# Fitting a two-helix minibinder to an arginine-rich face of a MOSC domain protein

The site on this MOSC domain-containing protein from Rhabdothermincola poses a problem of mixed chemistry. Its loops and helices carry many arginines, interspersed with a few acids and small patches of proline, alanine and cysteine. A binder must accommodate the charges while covering the nonpolar surface between them. The starting design is a 63-residue minibinder that meets the site with two helices.

Target sequence: MTTAGGDRPEGTGGEDLLGVHLERIRQAPADHGIVELVVRRPAVDQREVLDEAQLDIASGLVGDSWSTRSSSRRPEGPDPDRQLTLVSARVMELLAGPRDRWPEAGDQLYVDLDLSEANLPPGSRLAIGETLIEITAQPHRGCAKFSRRFGADAVRLVNSPIGCALRLRGVNARVVRGGAIRRGDTISKA

Starting binder: MDFKNFDKEDLETLEIMASILQNFLIDVKKASPKLRKELYEEFMDDQDELMKDIEKRQEKRKQ

Modelled complex:
Amino acid sequence: MTTAGGDRPEGTGGEDLLGVHLERIRQAPADHGIVELVVRRPAVDQREVLDEAQLDIASGLVGDSWSTRSSSRRPEGPDPDRQLTLVSARVMELLAGPRDRWPEAGDQLYVDLDLSEANLPPGSRLAIGETLIEITAQPHRGCAKFSRRFGADAVRLVNSPIGCALRLRGVNARVVRGGAIRRGDTISKA
Amino acid sequence: MDFKNFDKEDLETLEIMASILQNFLIDVKKASPKLRKELYEEFMDDQDELMKDIEKRQEKRKQ
Repeated sequence: MTTAGGDRPEGTGGEDLLGVHLERIRQAPADHGIVELVVRRPAVDQREVLDEAQLDIASGLVGDSWSTRSSSRRPEGPDPDRQLTLVSARVMELLAGPRDRWPEAGDQLYVDLDLSEANLPPGSRLAIGETLIEITAQPHRGCAKFSRRFGADAVRLVNSPIGCALRLRGVNARVVRGGAIRRGDTISKA
Repeated sequence: MDFKNFDKEDLETLEIMASILQNFLIDVKKASPKLRKELYEEFMDDQDELMKDIEKRQEKRKQ
């Protein structure tokens, strides 16, 4: 990644701005975070930013296209272990900048929470209001579509060893207990 | 593929393809048989899409 705009930090000559962003990402809350954005994807390339949504064990985020997906490659229906995706708000600040671009990532929950594997190994549970979700083992990686939206540097970063350890692309989860969630809710280890 | 028309953007696409391959290998080694099949299919779709992106750019450059 190249530094743009003639940035001249005093006394930090060769320091990498990426390293500053990664440190900020590592400092996200480990236990009690915030749901910063909720996005529903009712159809291909459609995004709805919501103040309130419903989580359901069978359908995931209600009205999202996950529950209606079908594929000849998966005739039994959508993958329950990819029902819901979360991504770090601090990562989205780095990759996309302003919040109005965040929905382009295609994730549903944008959270200020440390999503690293060390903090939230698969099987970890998170409460949002009265709802409960579980982090699954299904990996969430940068792909061709992600690269078209955020570019080559972003995909290399999220797929790098450190990007995978910090889960910079995000995590998959499933709904364990349904209910309402709202932008601004606390998201906490259960 | 026309290497005379192969440029920096095409090289960046190949680098993306390589990063996806690296993660596929890591993930597939840990995966159940069912997940391996899904990972393989996703990997192949990504590689095909990215190679088509290179081919499209090269075709446009010929015009």

Every complex here is a model, and every outcome is predicted from those models, not measured. Each variant is compared with the parent sequence, the best design up to that point. All swaps are in the binder.

## E49M

Glu49, in the binder's second helix, rests on the target's Ala144 and forms a salt bridge with Arg148. With methionine there, predicted binding is stronger, and the swap is carried forward.

Met49 lies against the target's Ala144, Lys145 and Arg148. Covering their nonpolar carbons seems to outweigh losing both the salt bridge and a hydrogen bond from binder Asn23 to target Asn159.

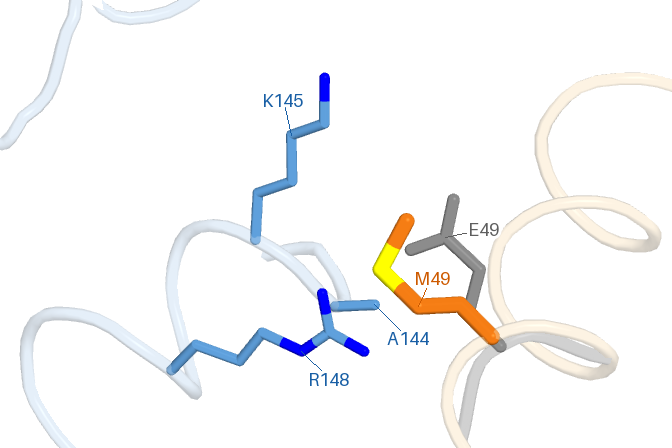
E49M beside Ala144, Lys145 and Arg148, with the old side chain gray, the new one orange and target residues blue. Throughout, dashed lines are the polar contacts of just the one model drawn; the text goes by what most predictions agree on, which may be fewer bonds.

## E15Q/I20V

In the first helix, Glu15 pairs with the target's Arg156, and Ile20 sits against its Cys143. The variant is inferior by the score and is dropped.

Gln15 keeps an uncharged hydrogen bond to Arg156, while the shorter Val20 only grazes the target's Gly142 and Asn159. Either the lost charge or the looser packing could be responsible.

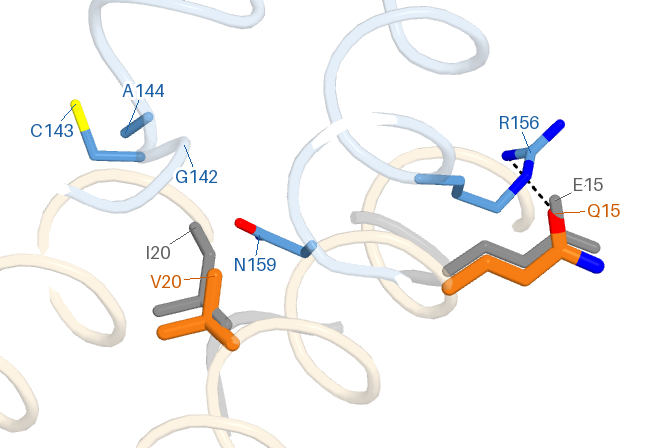
E15Q/I20V with target Gly142, Cys143, Ala144, Arg156 and Asn159.

## D46K/D53E

Asp46 touches the target's Cys143 and Ala144 and hydrogen-bonds to the Ala144 backbone, while Asp53 pairs with its Arg148. Predicted binding is far weaker, and the parent sequence stays.

The model finds no reliable placement for this binder. Lysine cannot accept a backbone hydrogen bond and brings positive charge to a positive surface, making it the likelier cause, though the swaps are not separated.

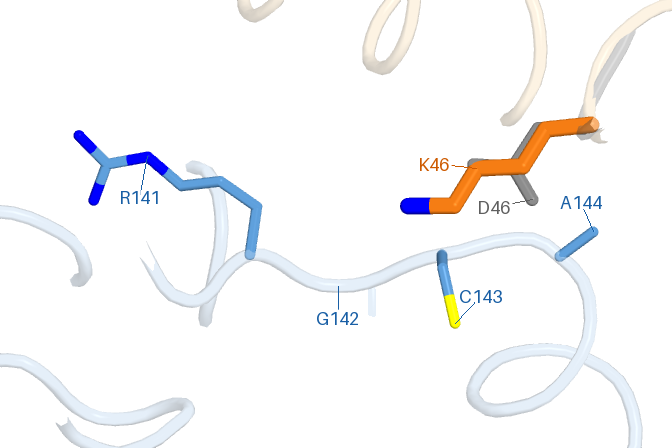
D46K, overlaid on the parent's pose, with target Arg141, Gly142, Cys143 and Ala144.

## K34R/E38P

Lys34 pairs with the target's Glu76 but lies near its Arg74. Glu38 pairs with that arginine but lies near the target's Glu76 and Asp79. The variant is level by the score and is not adopted.

Arg34 finds the target's Asp81, and Pro38 makes only faint contact. Binder Glu12, Leu35 and Leu39 gain packing, while Ser19 loses its hydrogen bond to target Asn159. Gains and losses may simply cancel.

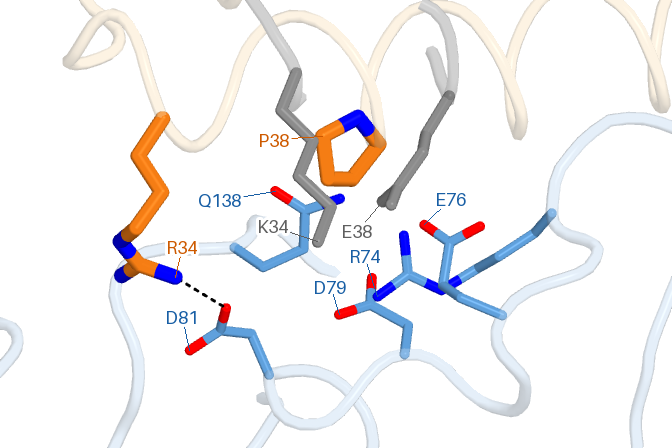
K34R/E38P with target Arg74, Glu76, Asp79, Asp81 and Gln138.

## L35Q

Leu35, in the second helix, leans on the target's Gln138. Glutamine leaves predicted binding about the same, so leucine stays.

Gln35 hydrogen-bonds to that same target residue, suggesting that polar and nonpolar contacts serve equally well here.

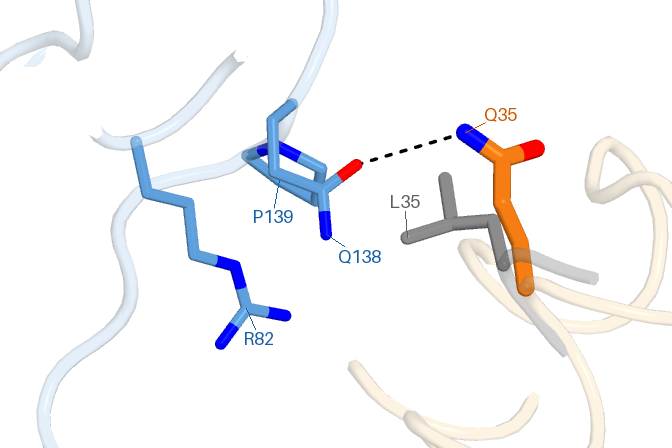
L35Q with target Arg82, Gln138 and Pro139.

## I20S/D46L

The binder's Ile20 and Asp46 both touch the target's Cys143, and Asp46 also bonds to the Ala144 backbone. This variant is far inferior by the score and is discarded.

No dependable pose emerges. Serine offers little nonpolar surface and leucine cannot make the hydrogen bond, so both helices plausibly lose their hold on the same patch.

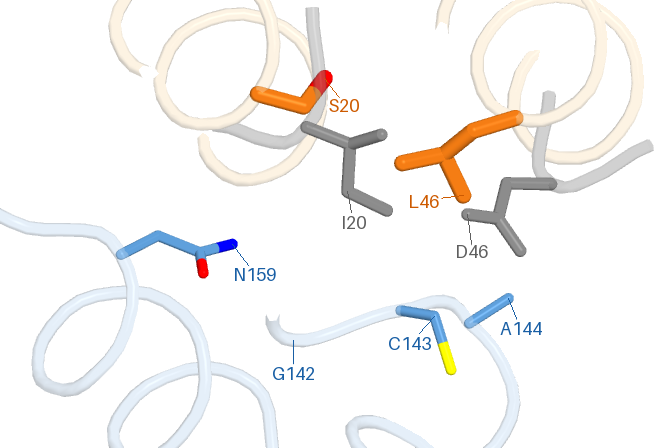
I20S/D46L with target Gly142, Cys143, Ala144 and Asn159.

## L50T

Leu50 covers the target's Ala144 from the second helix. With threonine in its place, predicted binding is much weaker, and the parent sequence is kept.

Thr50 hardly reaches Ala144, and binder Asp46 loses both its Cys143 contact and its backbone hydrogen bond. The longer leucine appears to help seat this whole stretch of helix.

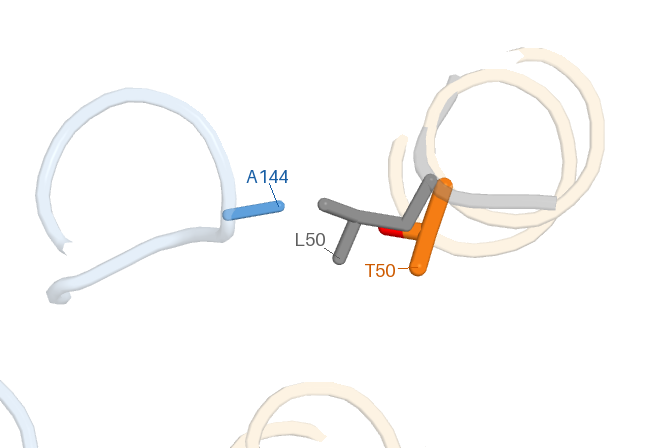
L50T and target Ala144, with the old binder overlaid on the new pose.

## N23F

Asn23, in the first helix, touches the target's Asn159 and hydrogen-bonds to its backbone. The phenylalanine variant is inferior by the score, by a wide margin, and is set aside.

Phe23 contacts the target's Arg141 and Asn159 but cannot make that bond. Its ring may be too bulky to let the helix settle close.

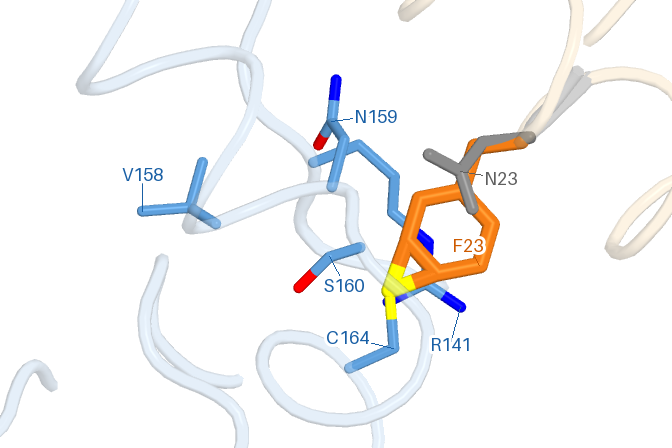
N23F with target Arg141, Val158, Asn159, Ser160 and Cys164.

## I16R

Ile16, in the first helix, rests against the target's Ser147 and Ala152. Arginine makes predicted binding far weaker and is not kept.

The complex has no well-defined pose. A likely reason is that the swap pushes a positive charge into an uncharged patch flanked by target arginines.

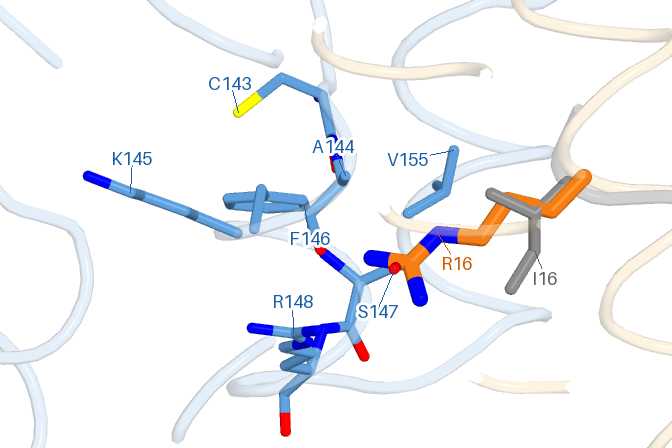
I16R, overlaid on the parent's pose, with target residues including Ala144, Ser147, Arg148 and Val155.

## I16S/S19A

Ile16 contacts the target's Ser147 and Ala152, and a turn later Ser19 hydrogen-bonds to its Asn159. The variant is superior by the score and becomes the parent sequence.

Ser16 now hydrogen-bonds to Ser147, while Ala19 nestles against the target's Val155 and Arg156. Polar and nonpolar roles trade places, perhaps matching the surface better, but neither swap can be credited alone.

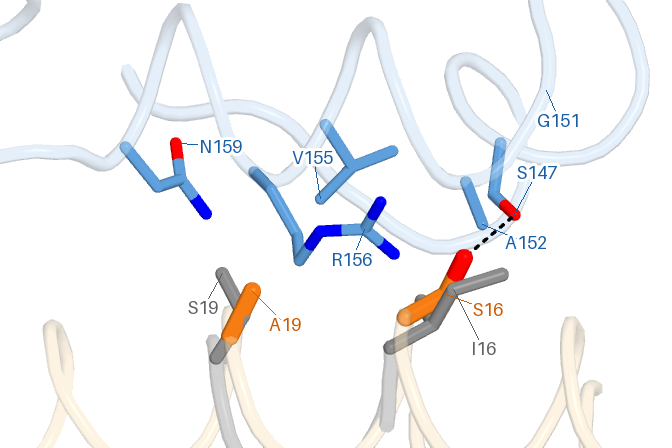
I16S/S19A with target Ser147, Ala152, Val155, Arg156 and Asn159.

## E41Q/L50K

Glu41 lies along the target's Arg73, and Leu50 covers its Ala144. Predicted binding is much weaker, so neither swap is retained.

The model cannot place the binder with confidence. Given the L50T result, suspicion falls on Lys50, which puts a charge on a nonpolar contact, although Gln41 may contribute.

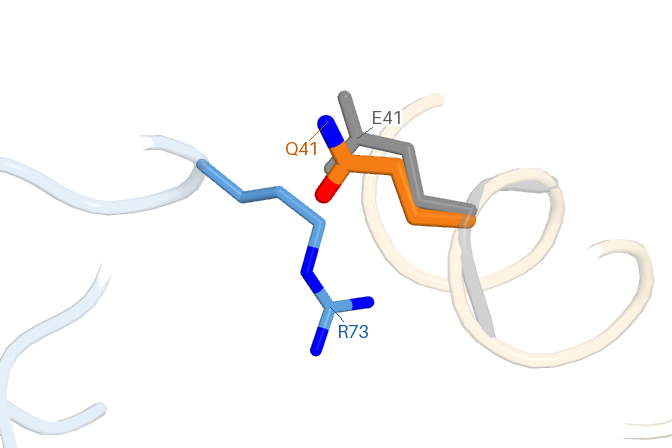
E41Q, overlaid on the parent's pose, with target Arg73.

## S16D/E42M

Ser16 hydrogen-bonds to the target's Ser147, and Glu42 forms a salt bridge with its Arg82. The variant proves far inferior by the score and is dropped.

Its pose is uncertain. Methionine cannot keep the salt bridge, and aspartate may be costly to bury at position 16, so either swap could explain the result.

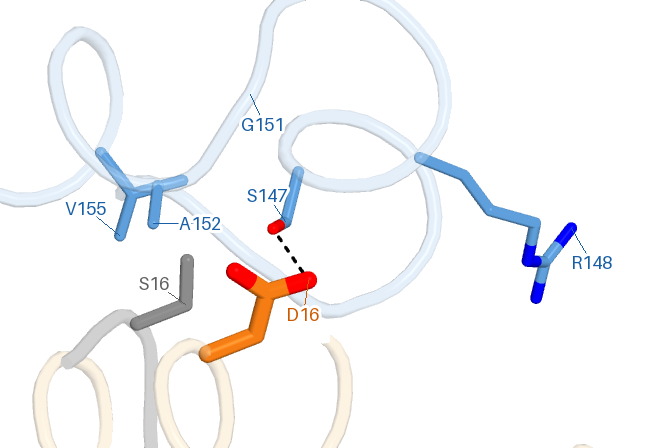
S16D with target Ser147, Arg148, Gly151, Ala152 and Val155.

## S16R/A19V

Ser16 bonds to the target's Ser147, while Ala19 fits against its Val155 and Arg156. Predicted binding is far weaker, and the parent sequence stands.

No trustworthy pose is found. Arginine at 16 has already had this effect alone, so the variant says little about valine.

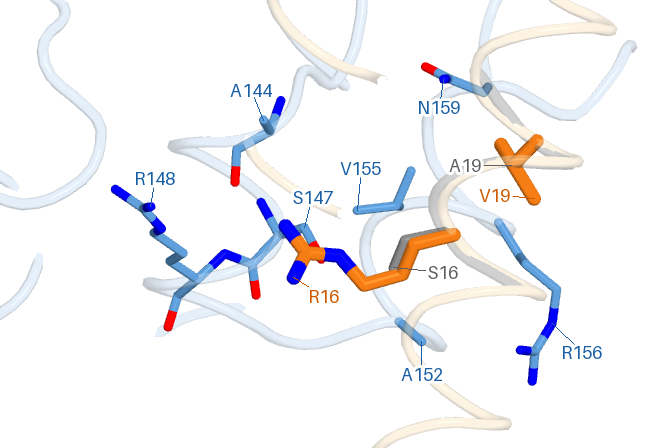
S16R/A19V, overlaid on the parent's pose, with target Ser147, Ala152, Val155, Arg156 and Asn159.

## M49Y

Met49 spans the target's Ala144, Lys145 and Arg148. Tyrosine is inferior by the score, and methionine stays.

Tyr49 keeps the Ala144 and Arg148 contacts and hydrogen-bonds to the arginine, but loses Lys145. As with the original glutamate, a polar bond here seems less useful than methionine's flexible nonpolar fit.

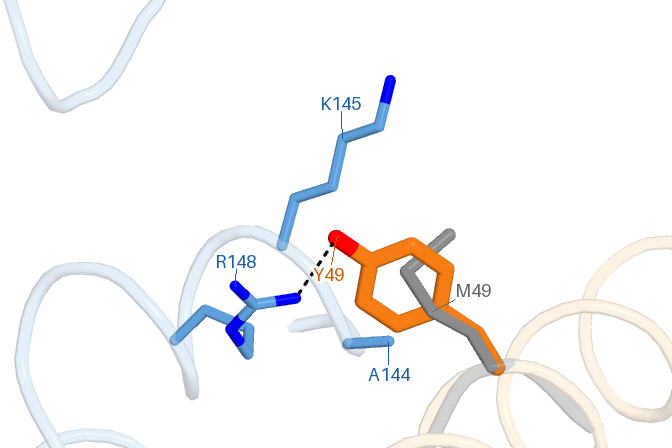
M49Y with target Ala144, Lys145 and Arg148.

## K37Y/E41P

In the second helix, Lys37 just brushes the target's Arg73, and Glu41 lies against it. Predicted binding is weaker, and the pair is not carried forward.

Tyr37 finds no stable partner, while Pro41 still touches Arg73. Binder Ala19, Ile26 and Lys30 gain contacts, but Asn23 loses its backbone bond and Met49 leaves target Lys145. The contacts give no clear explanation, though proline may distort the helix.

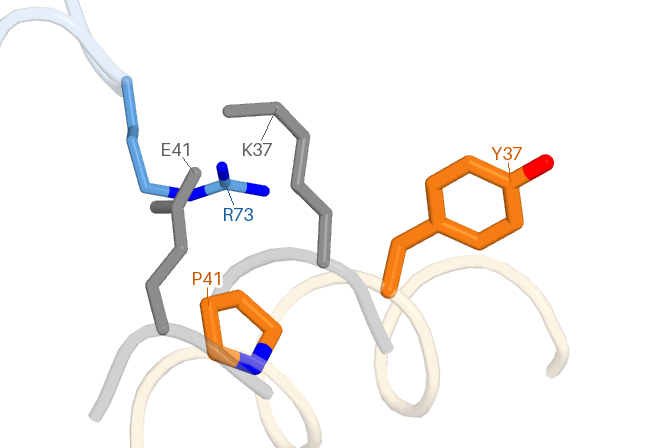
K37Y/E41P with target Arg73.

## A19V/D27E

Ala19 sits against the target's Val155 and Arg156, and Asp27 touches its Pro139 while pairing with Arg141. By the score the variant is far inferior, leaving the parent sequence in place.

Val19 keeps the same neighbors, Glu27 keeps the salt bridge but leaves Pro139, and binder Glu12 gains contacts with target Ala152. These modest changes hardly explain so large a drop, though both larger side chains could hinder close approach.

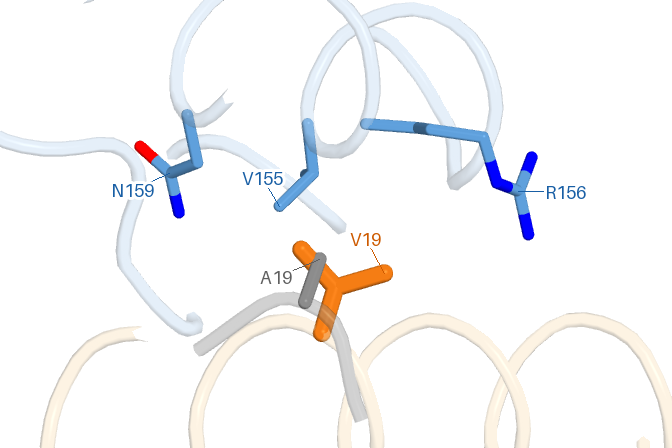
A19V with target Val155, Arg156 and Asn159.

## N23G/E41W

Asn23 touches the target's Arg141 and Asn159 and bonds to the latter's backbone, while Glu41 lies along its Arg73. Predicted binding is stronger, and this variant becomes the parent sequence.

Gly23 scarcely touches Asn159, but the binder's Ala19 gains a backbone hydrogen bond to it, and Ile26 reaches the target's Pro161 and Cys164. Trp41 lies against Arg73, and Met49 loses target Lys145. Glycine may let the first helix settle closer, and an aromatic ring suits arginine's flat charged group, but their contributions are not separated.

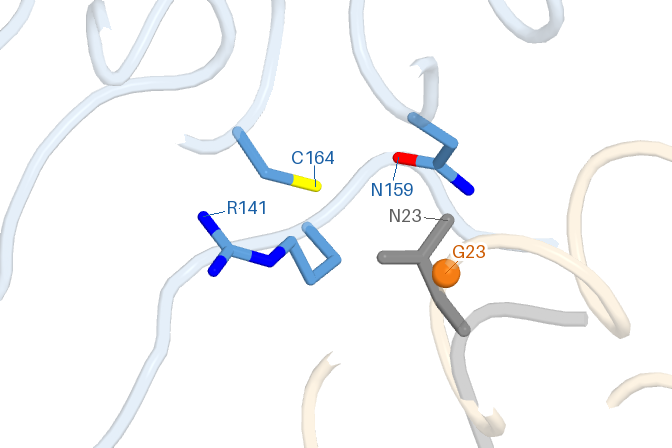
N23G with target Arg141, Asn159 and Cys164.

## S16F/M49F

Ser16 hydrogen-bonds to the target's Ser147, and Met49 covers its Ala144 and Arg148. The variant is about equal by the score, so the parent sequence is kept.

Phe16 spreads over the target's Ser147, Arg148, Gly151 and Ala152, Phe49 keeps methionine's partners, and binder Ala19 loses target Arg156. Position 16 apparently has room for a ring, suggesting that charge, more than size, is the difficulty with arginine there.

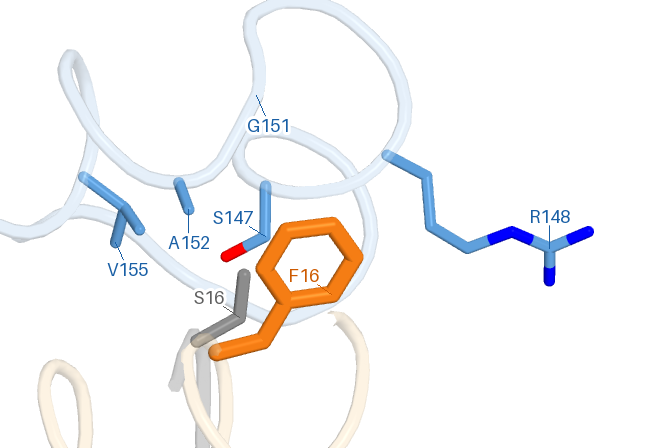
S16F with target Ser147, Arg148, Gly151, Ala152 and Val155.

## The resulting design

The best design carries I16S/S19A/N23G/E41W/E49M. It is far superior to the start by the score, and its interface is modeled with confidence.

Final binder: MDFKNFDKEDLETLESMAAILQGFLIDVKKASPKLRKELYWEFMDDQDMLMKDIEKRQEKRKQ

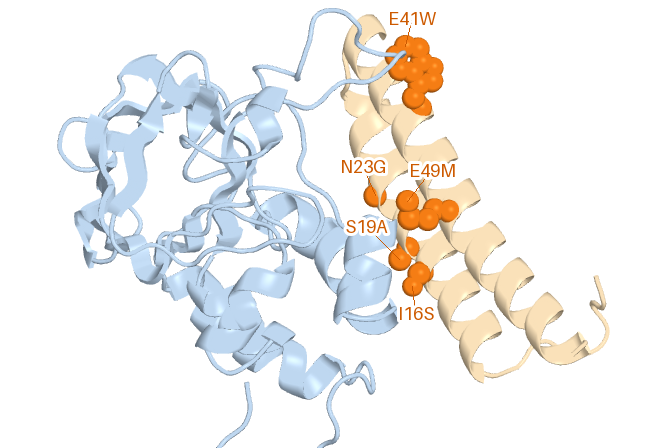
The final complex, with the target pale blue, the binder pale orange and side chains that differ from the start as orange spheres.

## What this target wants

The predictions favor a snug, largely nonpolar center around the target's Cys143 and Ala144. The binder supplies Ile20, a flexible Met49 and a full-sized Leu50, with Asp46 hydrogen-bonding to the target backbone. The evidence is most direct at 49 and 50, since 20 and 46 change only in paired swaps.

Along the first helix, they favor an uncharged residue at 16 and small ones at 19 and 23, with Ile26 reaching the target's Pro161 and Cys164. Around the center, the best model pairs binder acids with target arginines: Glu15 with Arg156, Asp27 with Arg141, Glu38 with Arg74, Glu42 with Arg82, Asp45 with Arg73 and Asp53 with Arg148. Binder Trp41 also covers Arg73, while positions 34, 35 and 38 appear tolerant of change.

The predictions disfavor arginine at 16, phenylalanine at 23, tyrosine at 49 and threonine at 50. Paired swaps also argue, less directly, against aspartate at 16, valine at 19, shortening Ile20, replacing Asp46 and placing lysine at 50.